# A minibinder against a PRC-barrel domain-containing protein

The target was a PRC-barrel domain-containing protein from Streptomycetaceae.

Target sequence: MMLFTQAQGLPVITADEAEPLGRVESLTIDAHTRSIACLRLSQAPKHAAAIAWDAVEAVGPDAVIVRSRTATDPGQNTFPTHHEALGRRVLTEDGTSHGTVKDIAFDNTTGQLRTLYTALGDIRGDRLLGLGSYAVVVRADPSLTKSPQP

Starting binder: SALREMLRRLIEPGASAETMQERAREVLPVLARQDRELYRHLREIFKNPPKTPGEFTNQRLEAAAVVKQWLKNN

Modelled complex:
Amino acid sequence: MMLFTQAQGLPVITADEAEPLGRVESLTIDAHTRSIACLRLSQAPKHAAAIAWDAVEAVGPDAVIVRSRTATDPGQNTFPTHHEALGRRVLTEDGTSHGTVKDIAFDNTTGQLRTLYTALGDIRGDRLLGLGSYAVVVRADPSLTKSPQP
Amino acid sequence: SALREMLRRLIEPGASAETMQERAREVLPVLARQDRELYRHLREIFKNPPKTPGEFTNQRLEAAAVVKQWLKNN
């Protein structure tokens, strides 16, 4: 289990050559699979500034390990920035505000989102319905609160 | 009011992406004069037409949430 804010700033290195590729600038989300879609890199060339999650071999406390230099992709520069969730306003599908996303816990093995943290309470990752340029939208149904607690 | 009805139509279920975009274009000028805060939020949501069904779903969810919240408070 790891937080988005713990992952930001981590060096990204290759498994094959231990080659530095940059640092994690941000993580994007696929709201339909409720998982990390890709990493955006700082300190990387423009053509190599993104890495799809399926090329990530490990996310640890000190580094992100990716398969090889060919894991980077300039096509990933077209990932919409509205898939970045930190700081995004949170709305339930019926229009109730739930603050903003302060942090996100994810399974650092699978990339699956576990918890969205807001000042107005924690939201289970399985309540995520959508992420556009304006907001994260979550299910309003309280019958889907899941345990365990952290 | 006429604004409330326009907003209800905007988020009516079953509309196509093209229909929703057209309804947004109709209501945004009215909002610019009557509620600048909602105008800014909906303008941001509808800034770019969706290119995929997933983008349309996200846009629809965002618009529905914002308008439903406004209708509850007004």

All structures and binding effects here were predicted, not measured, and could be mistaken.

## Helix 4 and the preceding loop

The first mutant combined K to R at position 51 with P to A at position 53, which was predicted to make a tighter binder than the starting design. Neither original residue had a steady target contact. R51, in the loop, just grazed target P80, while A53, in helix 4, found no partner. Binder N58 newly met target G132, and binder A65 met target E93. Neither edit could be credited alone, and this mutant became the current lead.

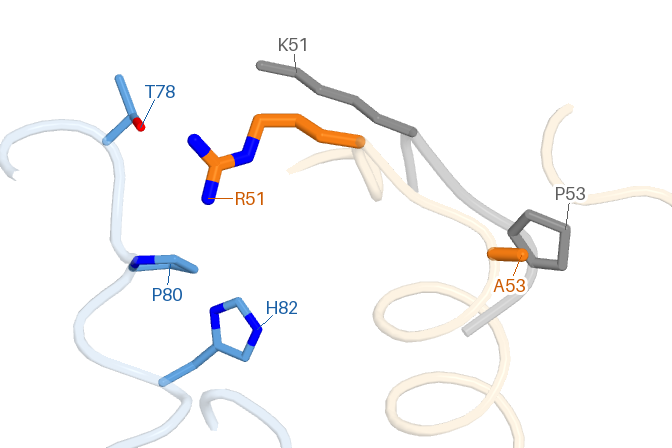
K to R at position 51 and P to A at position 53, with old side chains gray, new ones orange, and target T78, P80 and H82 blue. In every panel, a dashed line is a polar contact in that particular model; the description keeps to bonds found in a majority of the models.

Following T to R at position 57 and L to F at position 61, both in helix 4, the target was predicted to be bound worse than by the current lead. Position 57 still touched target H32, and position 61 still lay against target L129 and V137. In helix 3, however, E44 lost its salt bridge to target R89, and both E44 and I45 left target Y134. The larger side chains may have shifted the binder, outweighing new contacts farther along helix 4.

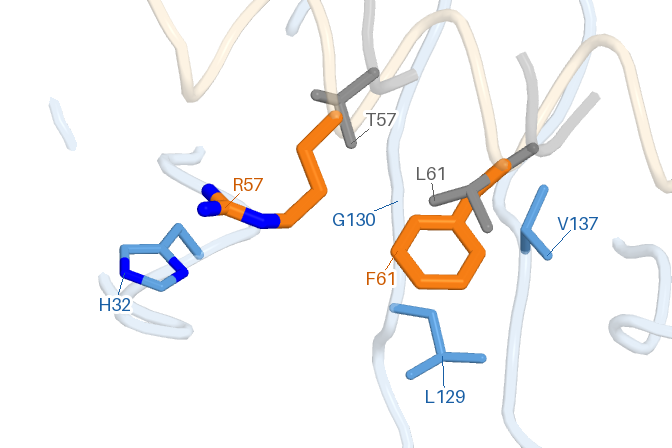
T to R at position 57 and L to F at position 61, with target H32, L129 and V137.

With A to I at position 65, the binder was expected to bind far worse. The alanine had rested against target E93, whereas the mutant could not be placed reliably. A branched side chain probably needed more room than this part of helix 4 had.

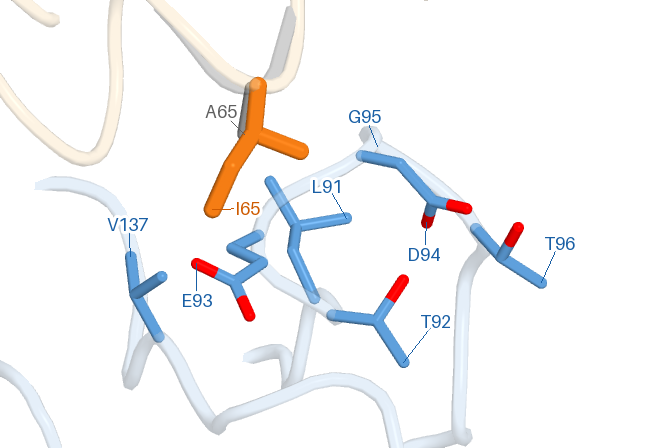
A to I at position 65, overlaid on the earlier pose, with target L91, E93 and V137.

## The glutamates of helices 3 and 4

Taken together, E to S at position 44 and E to V at position 55 appeared to disfavor predicted binding. Binder E44 had paired with target R89 and leaned on target Y134, while binder E55 had touched target H82. No dependable complex emerged. Serine cannot form a salt bridge, but either edit could have been responsible.

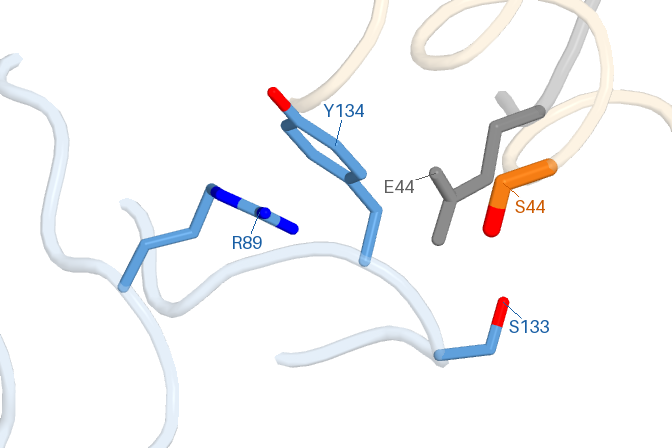
E to S at position 44, with target R89, S133 and Y134.

The computed effect of E to H at position 55 was detrimental. The side chain exchanged target H82 for P80, and binder N58 and A65 lost packing, although the end of helix 4 gained backbone hydrogen bonds to the target. Glutamate may have suited this edge better, but the mixed contacts gave no clear cause.

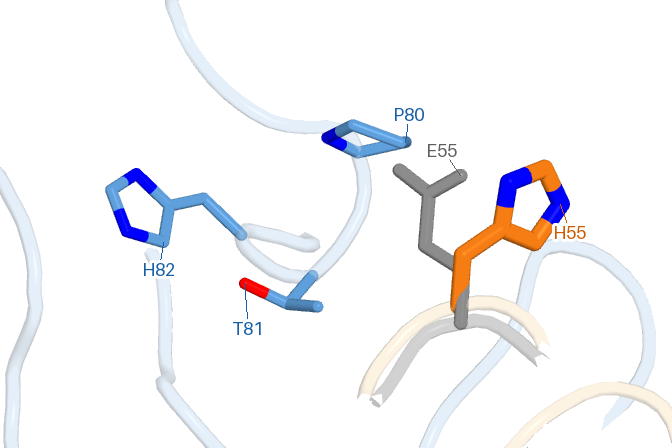
E to H at position 55, with target P80, T81 and H82.

Had E to P at position 55 and E to R at position 62 been adopted, the expected hold on the target would have been far weaker. Binder E62 had hydrogen-bonded to the backbone of target G132, S133, Y134 and A135. Arginine cannot replace a carboxylate as an acceptor, and proline can distort a helix, so either might explain why no convincing binding mode was found.

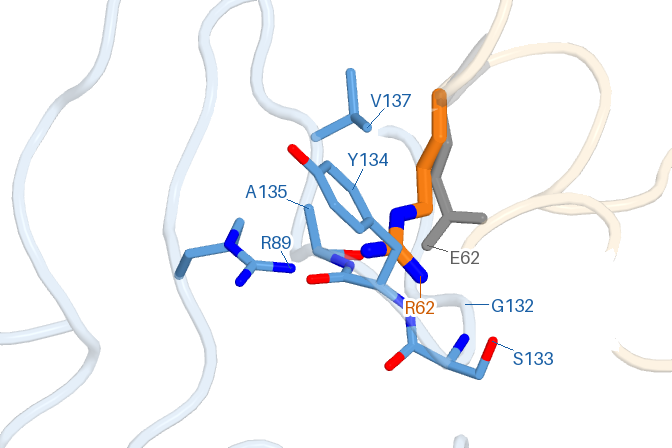
E to R at position 62, overlaid on the earlier pose, with target R89 and G132 to A135.

Q to R at position 21, with R back to K at position 51, was predicted to make a looser binder than the current lead. Position 21, in helix 2, had no steady target contact either way. The light touch on target P80 vanished, as did the hydrogen bond from binder E62 to target G132. This hinted that R51 was useful, without isolating its effect.

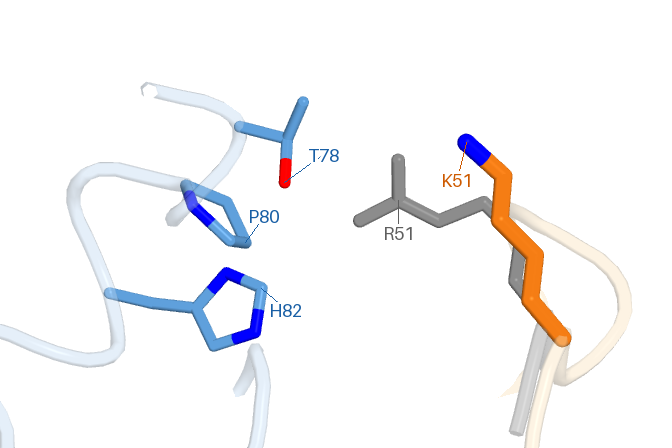
R to K at position 51, with target T78, P80 and H82.

After T to S at position 57 and E to R at position 62, modelled binding was far worse, and the binder's placement was uncertain. Serine removed a methyl group beside target H32, while arginine again put a long, positive side chain at the target's G132 to A135 loop. The recurrence cast suspicion on R62, though it was never tested alone.

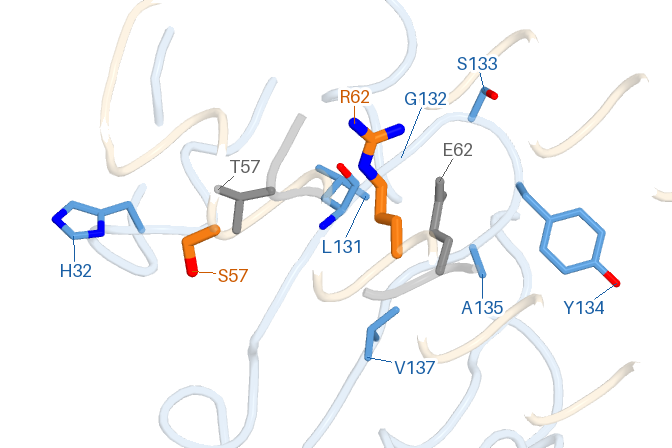
T to S at position 57 and E to R at position 62, with target H32 and L131 to A135.

With E to K at position 44 and E to T at position 62, the binder was predicted to bind worse. No trustworthy arrangement was obtained. Lysine would have set a positive charge beside target R89, and threonine was probably too short to reproduce the glutamate's hydrogen bonds to the target loop.

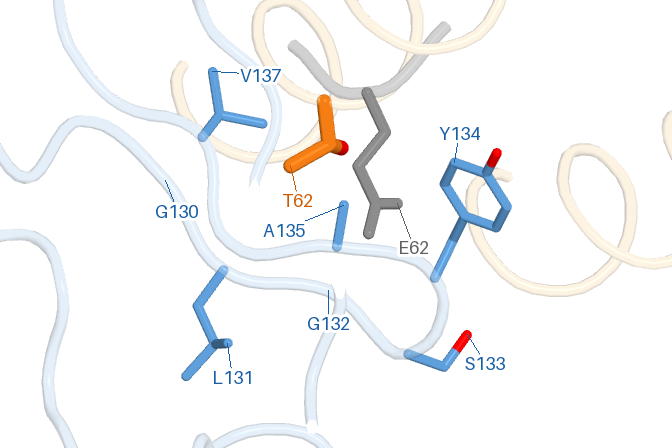
E to T at position 62, with target G130 to A135.

## Along helix 4 and its neighbors

Taken on its own, Q to I at position 69 appeared to favor predicted binding strongly. Glutamine had lain against target G95, and isoleucine covered both G95 and T96. Binder K68 gained a hydrogen bond to the backbone of target E93 and contact with D94, and binder E55 settled against target T81, although binder N58 and A65 lost some packing. A compact nonpolar side chain seemingly fitted the surface left open by the target's glycine. This mutant became the current lead.

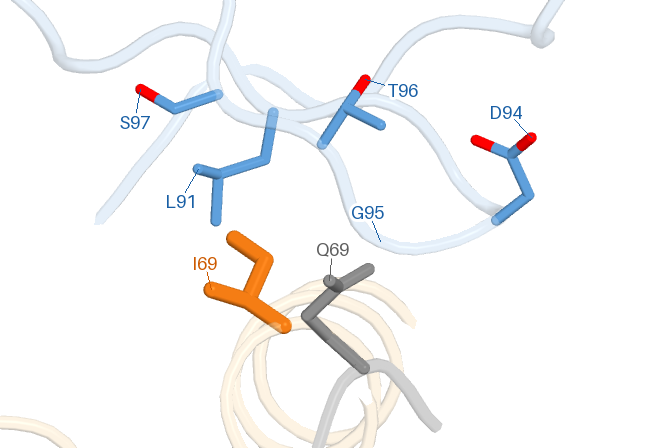
Q to I at position 69, with target L91 and D94 to S97.

The predicted effect of E to L at both positions 55 and 62 was severely detrimental. Binder E55 had been hydrogen-bonded to target T81, and E62 to the backbone of the target's G132 to A135 loop. Leucine side chains can make none of these bonds, which may explain why the mutant had no well-defined position on the target.

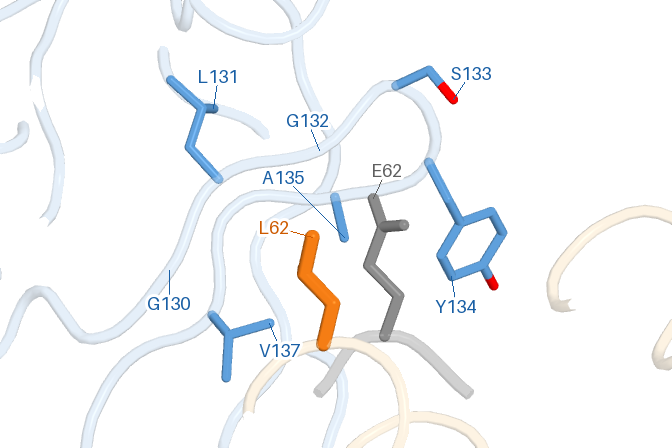
E to L at position 62, with target G130 to A135.

With R to A at position 8 and A to G at position 64, the target was expected to be held more tightly. Neither position, in helices 1 and 4 respectively, steadily touched the target before or after, so the contacts did not explain the gain. Both edits were carried into the current lead.

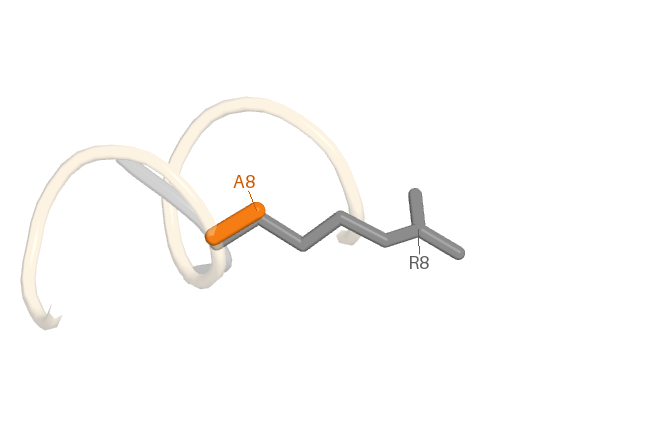
R to A at position 8, with no target residue near enough to be drawn.

E to W at position 44, with A to H at position 65, was computed to make a far looser binder than the current lead. The complex could not be modelled with confidence. Tryptophan removed the charge that had paired with target R89, and histidine added bulk where binder A65 now met target L91. Crowding would fit the earlier isoleucine result at position 65, though either edit may have contributed.

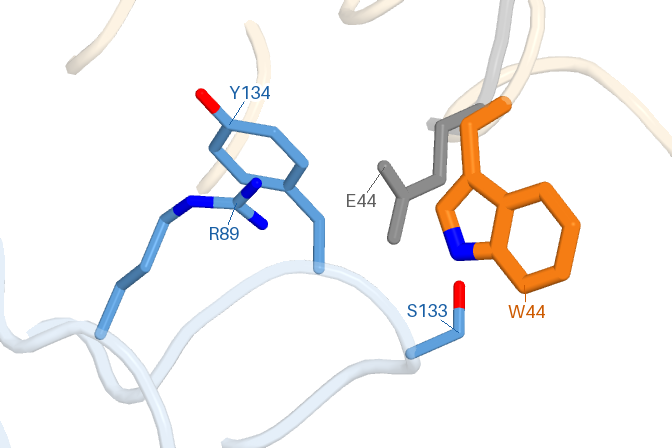
E to W at position 44, overlaid on the earlier pose, with target R89, S133 and Y134.

## Around the target's E93 to S97 loop

Following L to M at position 61 and K to R at position 68, the target was predicted to be bound far worse. Binder L61 had nestled against target L129 and V137, and binder K68 had engaged target E93 and D94. Although the edits preserved nonpolar character and charge respectively, no reliable placement remained. Side-chain shape seemed to matter at one or both sites.

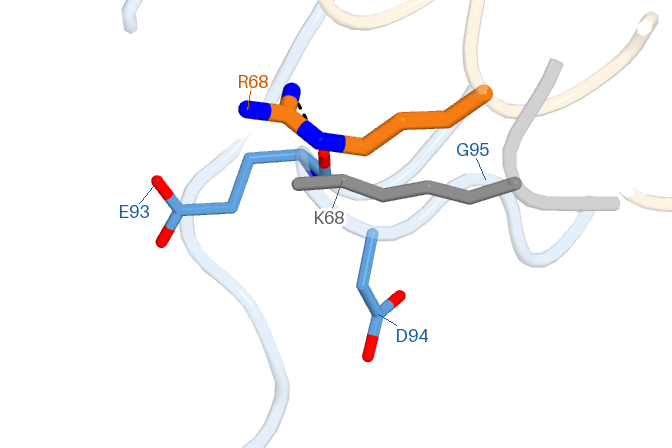
K to R at position 68, with target E93, D94 and G95.

With I to E at position 69, the binder was expected to bind far worse. Glutamate kept contact with target G95 but not T96. It formed a salt bridge with target R89, yet binder E44 lost its own bridge to that arginine. Binder K72 also traded a hydrogen bond to target G95 for one to T96. The new ion pair apparently just replaced an existing one, at the cost of nonpolar packing.

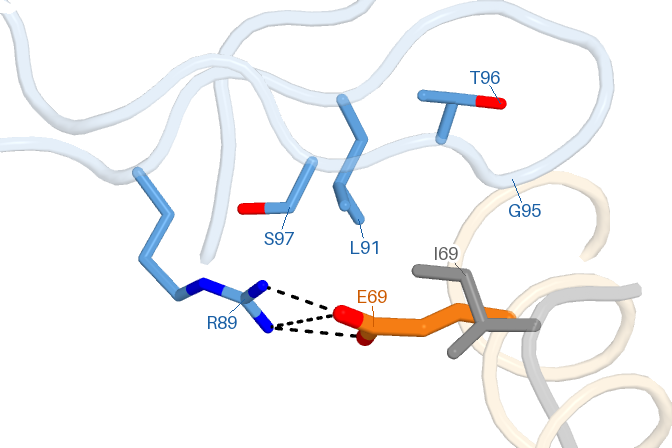
I to E at position 69, with target R89, G95 and T96.

Taken together, N to Y at position 58 and K to R at position 72 appeared to disfavor predicted binding strongly. Binder N58 had hydrogen-bonded to the backbone of target L131, and binder K72 to that of target D94 and G95. The mutant's docking was unresolved. Larger side chains may have fitted poorly so near the target backbone, but the two effects could not be separated.

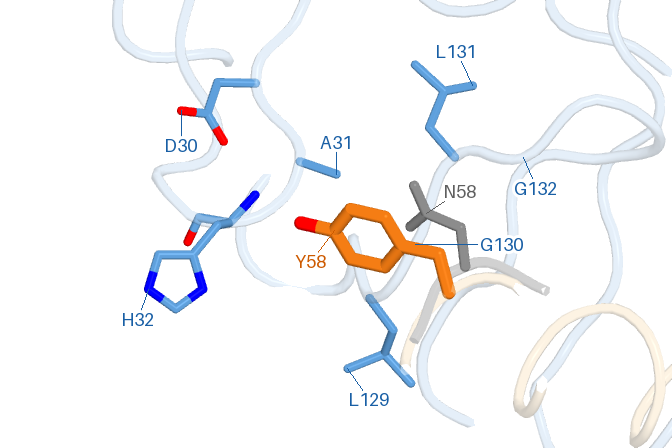
N to Y at position 58, with target H32 and L129 to G132.

## The whole interface

The best design carried R to A at position 8, K to R at position 51, P to A at position 53, A to G at position 64 and Q to I at position 69. Its interface was confidently modelled, and it was predicted to bind far better than the starting design.

Final binder: SALREMLARLIEPGASAETMQERAREVLPVLARQDRELYRHLREIFKNPPRTAGEFTNQRLEAGAVVKIWLKNN

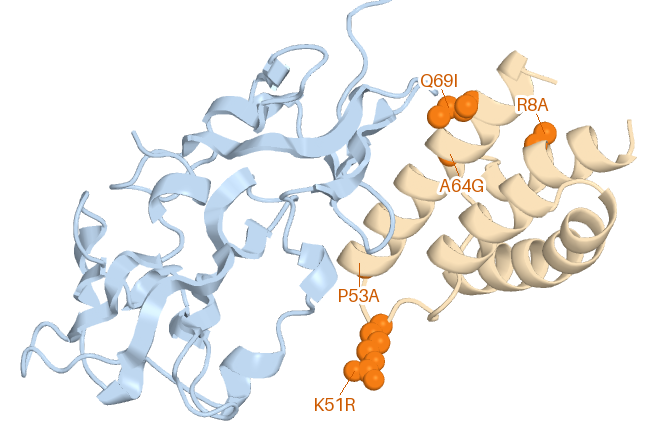
The final complex, with the target pale blue, the binder pale orange and the side chains that differ from the start as orange spheres.

The predictions favored a binder whose helix 4 offered polar side chains to the target's backbone: E62 to G132 through A135, N58 to L131, and K68 and K72 to E93 through G95. Between these, they favored closely fitted nonpolar residues: L61 against target L129 and V137, a small A65 against target L91, and I69, the clearest single gain, over target G95 and T96. Binder H41, E44, I45 and V66 surrounded target Y134, with the acidic E44 also pairing with target R89.

Single edits argued against bulk at position 65, glutamate at position 69 and histidine at position 55. Paired edits argued, less specifically, against replacing E44 or E62, and against longer or bulkier side chains at positions 58, 61, 68 and 72.